Mutating a minibinder against a staphylococcal transcriptional regulator

The target is a transcriptional regulator from Staphylococcus, or possibly one domain of it: MQMLELSRLDRKKLEEYISNFELYKRELRFTEYLIMENHEPDNVEGGQSNMVGRPVEAEVIKKNEDKKYRHLNDVVSGVQRLYDNSDLDTQELIRLRYWECPIGACEWKDIANHFCVSEAVIYRRRAAMLNELAKYIGYV

The starting minibinder is: SNSASNLTEEEFASAVTTALYYINDQFDKAGVPPEEITLEMVRDLVREFAEKEAKIGNPEQPYWKDMSDEAIQRIAEKVYEKIMRDAQ

A model of the two together, with the target as the first chain:
């Protein structure tokens, strides 16, 4: 397993992606909607537009050319892939730390207490998780 | 291979990673910018972390218990190096 050399700023950005997963999913769907709205012409001259012929292919091409869409898609799919490929303990860590953050109890020491392990174990799990996310997204 | 200094290369790398995450969190919470961080501060935090881990017990990293001053210094130097490199 090749470990990436992540800087402190990289680690913070990756954690921001996890924390904002639901927000980014909404933004991705909205961006996708806007792309779909703008790909159909209002008026056709000489009937050359074929709205039925290849709308899926045109949609895919427009999505792949949109830099904001590509970035959002990479982040959302990367976080989703991280979660889906993680074991149950890591999935619970992600939910507790980044998505739910229970009242008064989501500091790393609280999470270590929750799993009945030392903080070192949690820091190692965090490091491994962020390295995998970086690989899934293609970060750095 | 394990040297006479208590830690193998793999154990050292794991300790450095673990300590780095802990120490970055401490400096972030305290609002200490990288330019104010000293090796002595990092060494003190590595020692503090080792004492906490020894008290709780860590089967995956049992070496935090009874860690020598030399090992603490080596870990601190590597963590400090990484912090300063990240600050550039």
């Amino acid at each position: 397993m090749q470990m990436l050399e992540l800087s402190r700023l990289d680690r913070k950005k990756l954690e921001e992606y996890i924390s904002n997963f639901e927000l980014y999913k909404r933004e991705l769907r909205f961006t996708e909607y806007l792309i779909m709205e703008n790909h159909e012409p209002d008026n056709v001259e000489g009937g050359q537009s074929n709205m039925v012929g290849r709308p899926v292919e045109a949609e895919v091409i427009k999505k792949n050319e949109d830099k904001k869409y590509r970035h959002l898609n990479d982040v959302v799919s990367g976080v989703q892939r991280l979660y889906d490929n993680s074991d149950l303990d890591t999935q619970e860590l992600i939910r507790l730390r980044y998505w739910e953050c229970p009242i008064g109890a989501c500091e790393w020491k609280d999470i270590a207490n929750h799993f009945c392990v030392s903080e070192a174990v949690i820091y190692r799990r965090r490091a491994a998780m962020l390295n995998e996310l970086a690989k899934y997204i293609g970060y750095v | 291979s394990n040297s006479a200094s208590n830690l193998t290369e793999e154990e050292f790398a794991s300790a450095v990673t673990t300590a780095l995450y802990y120490i970055n969190d401490q400096f972030d919470k305290a609002g200490v910018p990288p330019e104010e961080i000293t090796l002595e501060m990092v060494r003190d935090l590595v020692r503090e972390f080792a004492e906490k881990e020894a008290k709780i017990g860590n089967p995956e990293q049992p070496y935090w218990k009874d860690m020598s001053d030399e090992a603490i210094q080596r870990i601190a130097e590597k963590v400090y190096e990484k912090i300063m490199r990240d600050a550039q």

All structures and changes in binding described here come from computation, not measurement.

1. Phe49→Pro + Asn58→Asp in the binder gives a predicted loss. Phe49, in helix 2, lies against target Ala120 and Tyr123, contacts that proline gives up. Loop residue 58 trades its hydrogen bond to target Ser118 for a salt bridge with Arg124. Binder Glu53 also loses its hydrogen bonds to the target backbone, perhaps because proline distorts helix 2. The starting design remains the parent sequence.

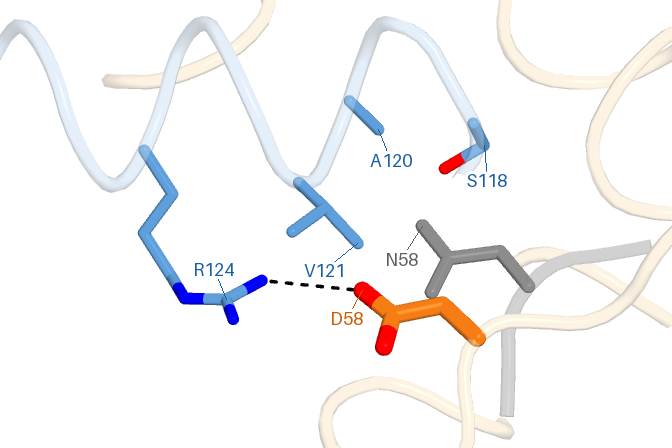
Asn58→Asp near target Ser118, Val121 and Arg124, with the old side chain gray, the new one orange and target residues blue. In every panel, a dashed line is a polar contact in that particular model; the text counts only contacts that most of the models share.

2. Leu20→Asn + Glu53→Gln is strongly disfavored by the calculation, which cannot place the mutant reliably. Leu20, in helix 1, only grazes target Arg11, whereas Glu53 hydrogen-bonds to target Ser118 and the backbone of Glu119 and Ala120. A neutral amide may serve there less well than a carboxylate, though losing leucine could also unsettle the binder's fold.

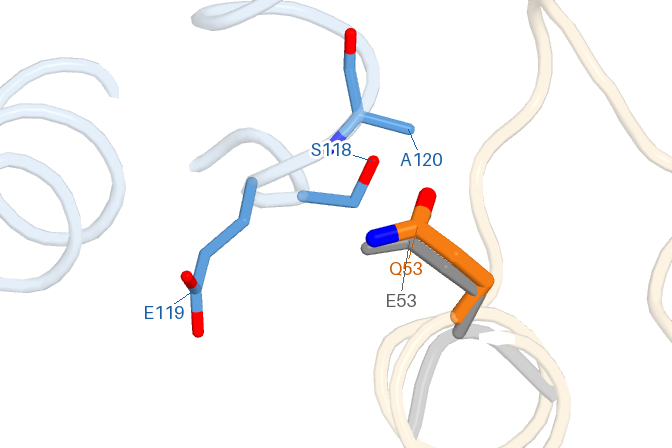
Glu53→Gln, overlaid on the parent pose beside target Ser118, Glu119 and Ala120.

3. Thr18→Ala + Lys52→Arg produces a large predicted gain and becomes the parent sequence. Ala18, in helix 1, keeps the contact with target Ala120, and Arg52, in helix 2, keeps the salt bridge with target Glu119. Binder Ser14 gains a hydrogen bond to target Arg124, while binder Asp25 loses one to Tyr123. Small, helix-friendly alanine may seat the helix better, but these modest changes hardly explain so large an effect.

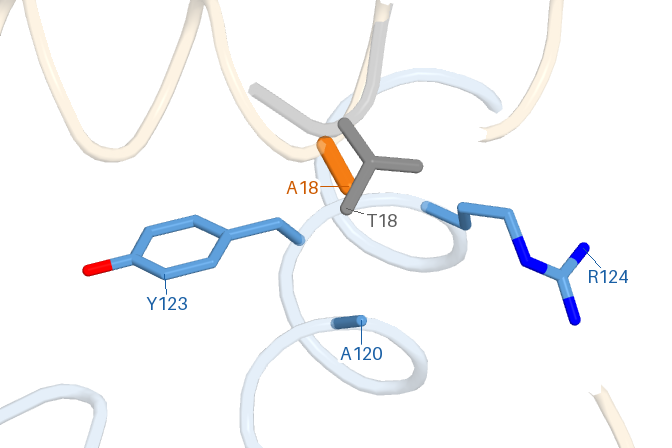
Thr18→Ala with target Ala120, Tyr123 and Arg124.

4. With Tyr21→Arg + Glu53→Val, the predicted loss is large and the binding mode uncertain. In the parent, Tyr21 reaches from helix 1 to target Arg11, Tyr123, Arg126 and Ala127. Arginine would bring positive charge among those arginines, and valine cannot make Glu53's side-chain hydrogen bonds. Either could account for the result.

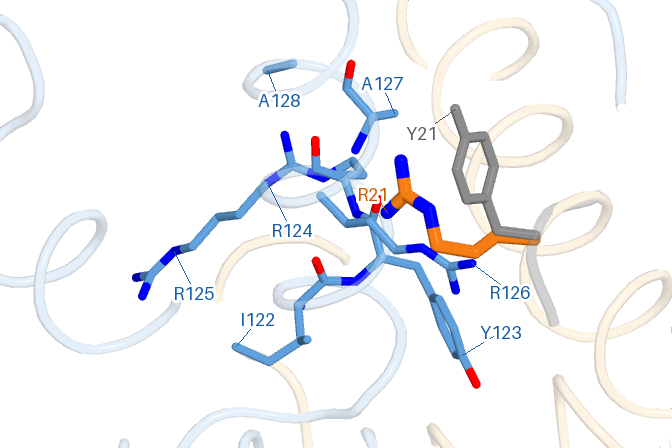
Tyr21→Arg, overlaid on the parent pose near target Tyr123, Arg126 and Ala127.

5. Leu20→Met + Asp28→Glu is predicted to be highly deleterious, leaving no dependable model of the complex. Asp28, in helix 1, forms a salt bridge with target Arg8, and glutamate retains the necessary charge. The parent's contacts offer little explanation, although this is another loss involving Leu20, which may support the binder's own structure.

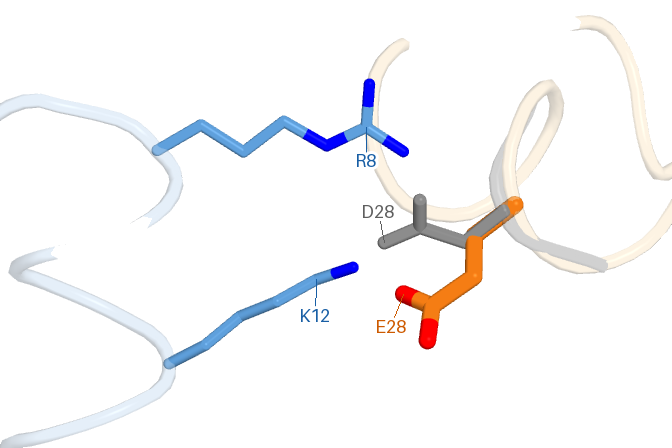
Asp28→Glu, overlaid on the parent pose with target Arg8 and Lys12.

6. The calculation heavily disfavors Asp28→Val + Glu60→Gln and settles on no clear arrangement. Valine cannot form Asp28's salt bridge with target Arg8, and loop residue Glu60 lies at the fringe of target Val121 and Arg124. Both mutations remove negative charge facing arginines, which plausibly weakens the attraction.

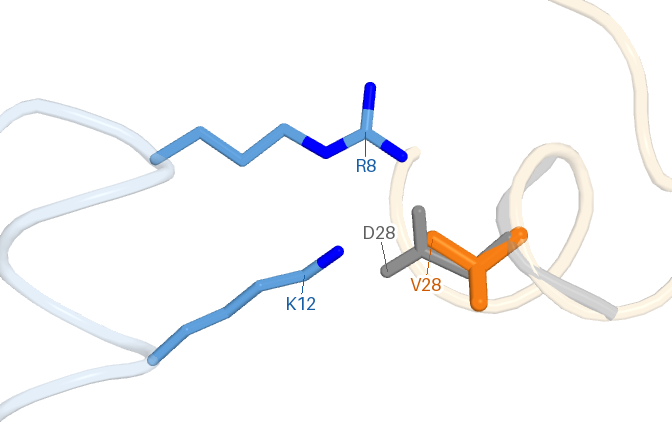
Asp28→Val, overlaid on the parent pose with target Arg8 and Lys12.

7. Pro34→Trp + Glu60→Met brings a large predicted loss. The original loop residues make only glancing contact, Pro34 with target Arg8 and Glu60 with Val121 and Arg124. Neither replacement finds a stable partner, the binder shifts, and its Phe49 loses contact with target Glu119. Swapping a rigid proline for bulky tryptophan may reshape that loop.

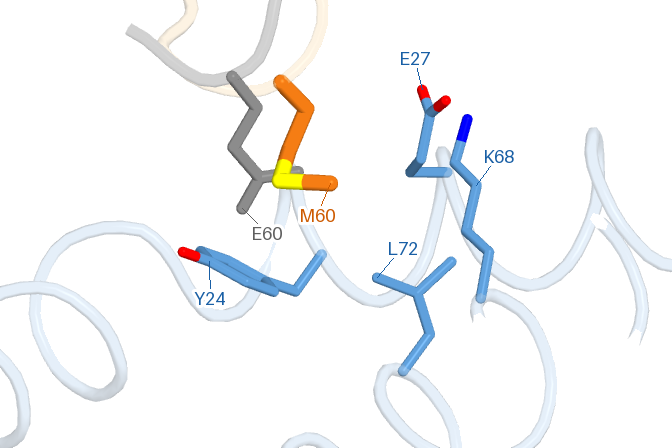
Glu60→Met near target Tyr24, Glu27, Lys68 and Leu72, with the parent superposed on the mutant's pose.

8. Tyr21→Asp + Trp64→Ile is predicted to be very deleterious, and its placement is unresolved. The mutant removes the ring lying against target Tyr123 and its neighbors, along with the helix 3 tryptophan that contacts target Ala120. Aspartate suits the nearby arginines in charge, but probably cannot replace a broad aromatic surface.

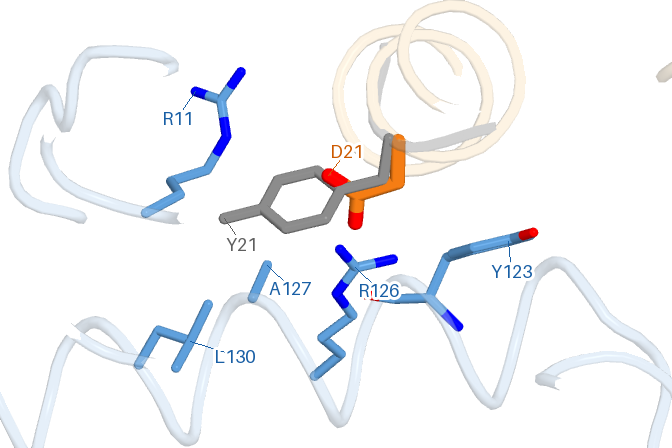
Tyr21→Asp, overlaid on the parent pose among target Arg11, Tyr123, Arg126 and Ala127.

9. Asn24→Glu + Asp28→Glu + Gln61→Leu is favored by the calculation and becomes the parent sequence. Where Asn24 in helix 1 scarcely reaches the target, Glu24 rests against Arg8 and forms a salt bridge with Arg11. Glu28 pairs with target Lys12 as well as Arg8, and loop residue Leu61 extends its contact from target Arg124 to nonpolar Ala120 and Val121. Binder Asp25 regains its hydrogen bond to Tyr123. Any of these could contribute, and Glu28's presence here casts suspicion on Leu20→Met in mutant 5.

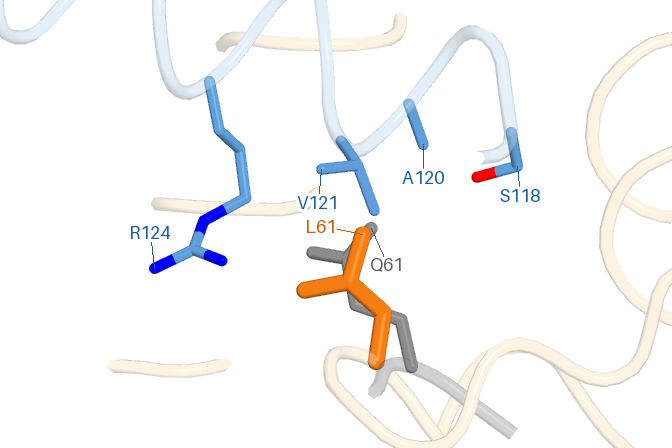
Gln61→Leu with target Ala120, Val121 and Arg124.

10. Ser14→Glu + Glu24→Gly + Leu61→Met is predicted to be neutral, so the parent sequence stays. In helix 1, Glu14 replaces a hydrogen bond to target Arg124 with a salt bridge, while Gly24 gives up the bridge to target Arg11. Met61 covers the same patch as leucine. The new and lost charge pairs may roughly cancel.

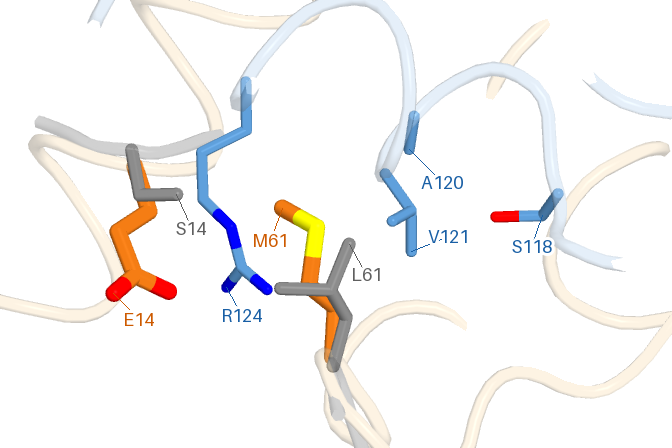
Leu61→Met and Ser14→Glu near target Ala120, Val121 and Arg124.

11. Tyr21→Phe + Arg52→Tyr leaves predicted binding about the same and is not kept. Phe21 contacts the same target residues as tyrosine, suggesting that the ring matters more than the hydroxyl. Tyr52 leans against target Glu119 without a salt bridge. Binder Asp25 loses its bonds to target Tyr123 and Arg126 and approaches the like-charged Glu107, at little apparent net cost.

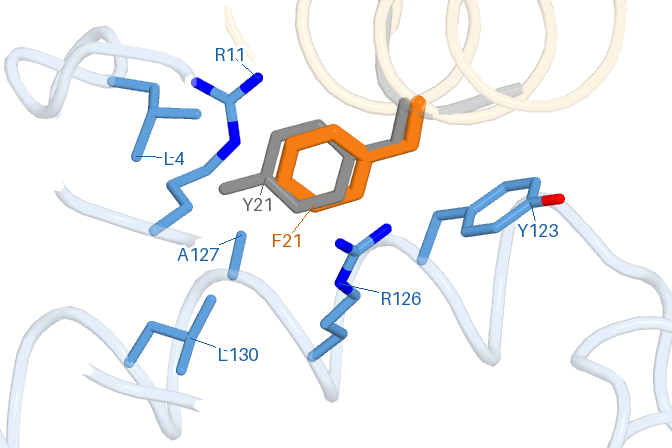
Tyr21→Phe among target Arg11, Tyr123, Arg126 and Ala127.

12. A large predicted loss follows Tyr21→Arg + Arg52→Asn, with no trustworthy docking. Asparagine cannot keep the salt bridge to target Glu119, but mutant 11 manages without it. The likelier cause is therefore Arg21, which again puts a positive charge in place of a ring beside target Arg11 and Arg126.

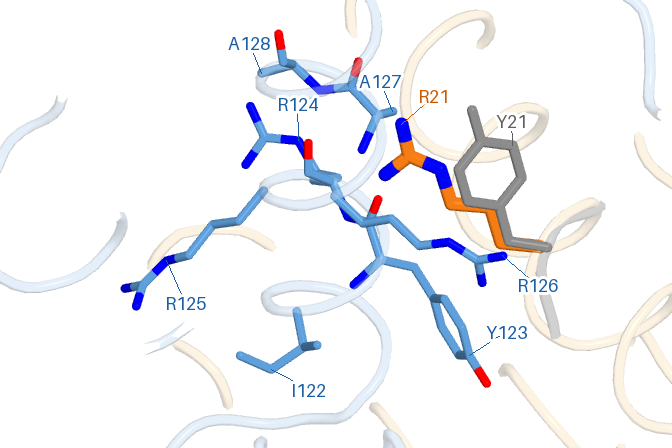
Tyr21→Arg, overlaid on the parent pose beside target Tyr123, Arg126 and Ala127.

13. Asp25→Pro + Asn58→Ser is predicted to be beneficial and becomes the parent sequence. Pro25, in helix 1, abandons the hydrogen bond to target Tyr123 and the salt bridge to Arg126. Ser58 only brushes target Ser118, to which asparagine was hydrogen-bonded. Target Tyr123 now meets binder Ala18 rather than Tyr22, hinting that helix 1 has resettled, but the contacts do not readily explain the gain.

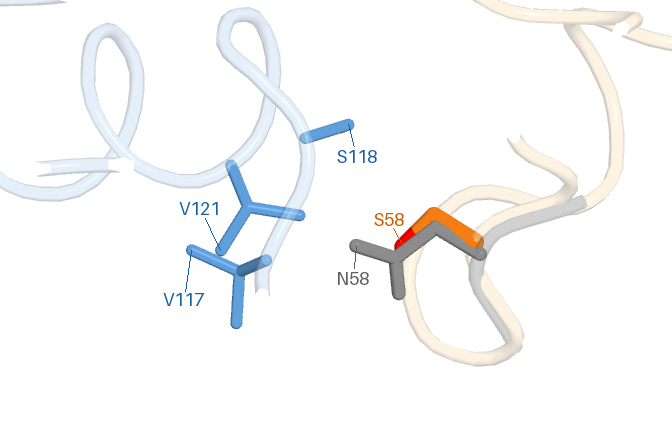
Asn58→Ser beside target Val117, Ser118 and Val121.

14. Ala18→Phe + Arg52→Lys + Glu60→Asp is sharply disfavored by the calculation, and the binder's position is uncertain. Ala18 sits against target Ala120 and Tyr123, where a phenyl ring probably lacks room. Lysine already paired with target Glu119 in the starting design. The shorter Asp60 may also miss the salt bridge that Glu60 now makes with target Arg125.

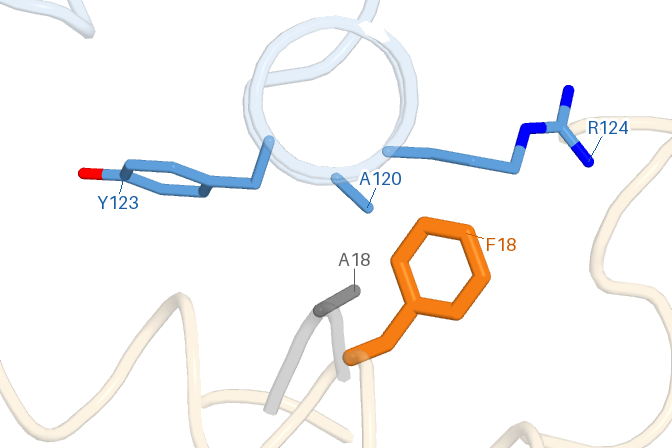
Ala18→Phe with target Ala120, Tyr123 and Arg124.

15. For Tyr21→Ile + Lys82→Thr, the calculation predicts a large loss. Ile21 still touches target Tyr123 and Arg126 but no longer reaches Arg11 or Ala127, suggesting that hydrophobicity alone cannot substitute for a ring. Thr82, in helix 4, also forfeits the salt bridge to target Glu5, so the cost may be shared.

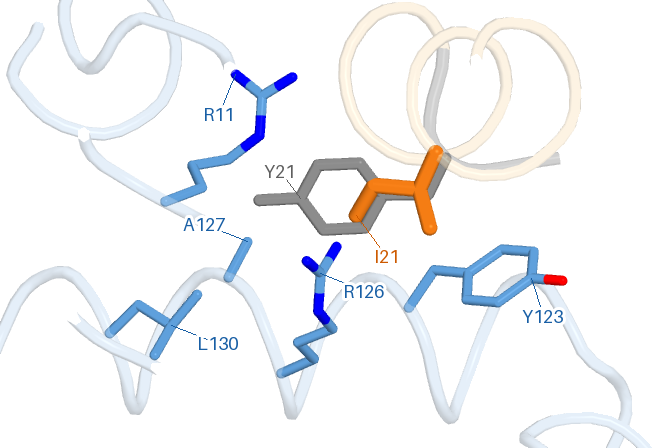
Tyr21→Ile among target Arg11, Tyr123, Arg126 and Ala127.

16. Glu24→Tyr + Ser58→Asp is predicted to be strongly deleterious, and the binder adopts a different pose. Residue 24 leaves target Arg8 and Arg11 for Ile103, while residue 58 leaves Ser118 and Val121 for a salt bridge with Arg26. These contacts probably reflect the relocation rather than cause it. Asp58 also appears in mutant 1, another predicted loss.

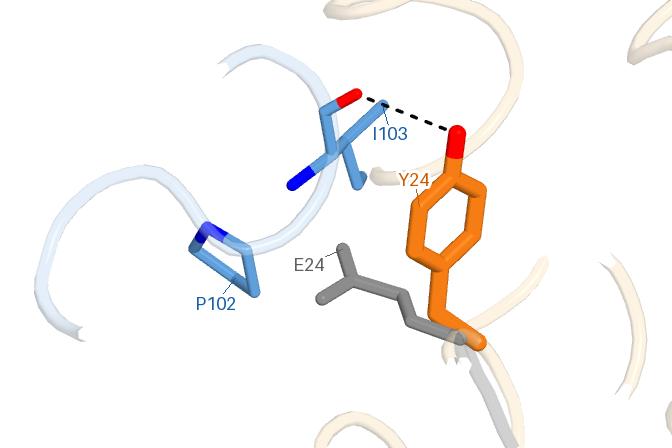
Glu24→Tyr near target Pro102 and Ile103, with the parent superposed on the mutant's pose.

17. Ser14→Trp + Glu60→Ile makes no appreciable predicted difference and is not carried forward. Serine scarcely meets target Arg124, whereas Trp14 lies against both Arg124 and Met3. Ile60 retains contact with target Val121 but loses the salt bridge to Arg125. The added packing may offset that loss, or neither position may matter much.

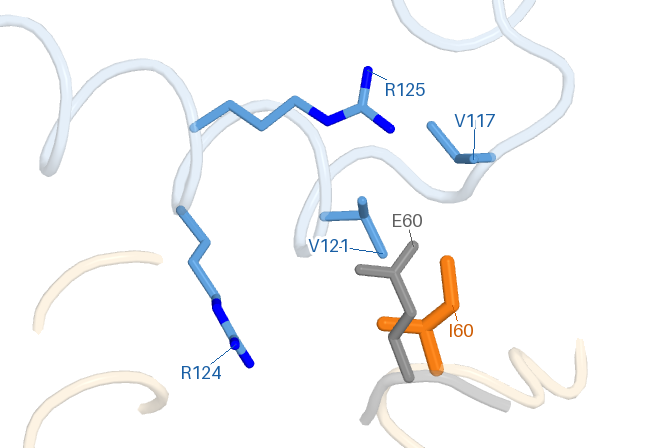
Glu60→Ile with target Val121, Arg124 and Arg125.

The best design overall is mutant 13, which carries Thr18→Ala + Asn24→Glu + Asp25→Pro + Asp28→Glu + Lys52→Arg + Asn58→Ser + Gln61→Leu. It has a confidently modelled interface and a large predicted gain over the start: SNSASNLTEEEFASAVTAALYYIEPQFEKAGVPPEEITLEMVRDLVREFAEREAKIGSPELPYWKDMSDEAIQRIAEKVYEKIMRDAQ

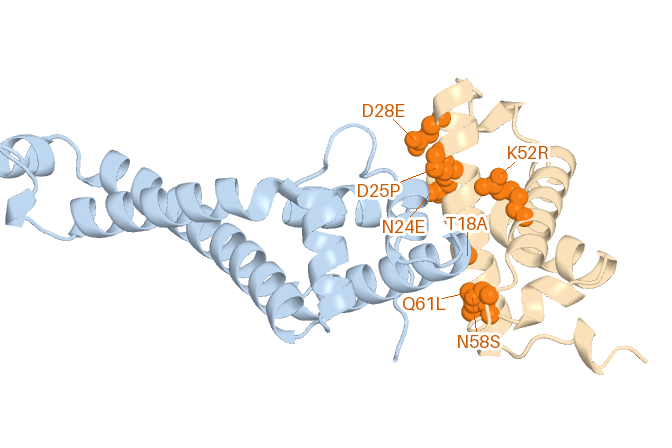
The final complex, with the target pale blue, the binder pale orange and side chains that differ from the start as orange spheres.

What does this target want from a binder? Every mutant combines mutations, so preferences at single positions are inferences. The predictions favor close packing along the target helix from Ala120 to Ala127: an aromatic ring at binder position 21, either tyrosine or phenylalanine, a small residue at 18, and leucine or methionine at 61, supported by Phe49 and Trp64. Binder Glu53 supplies hydrogen bonds at the start of that helix, around target Ser118 to Ala120.

Around this center, the predictions favor complementary charges. Binder Glu24 and Glu28 face target Arg11 and Arg8, and binder Asp86 also contacts Arg8. Binder Arg52 pairs with target Glu119, and binder Lys82 and Arg85 with target Glu5. Some salt bridges appear negotiable, since those at binder positions 24, 25, 52 and 60 each disappear in a neutral or favored mutant.

The changes to avoid, on these predictions, are a charged or aliphatic residue at binder position 21, bulk at 18, proline at 49, aspartate at 58, and replacement of Glu53. Binder Leu20 also seems best left alone, even though it makes little contact with the target.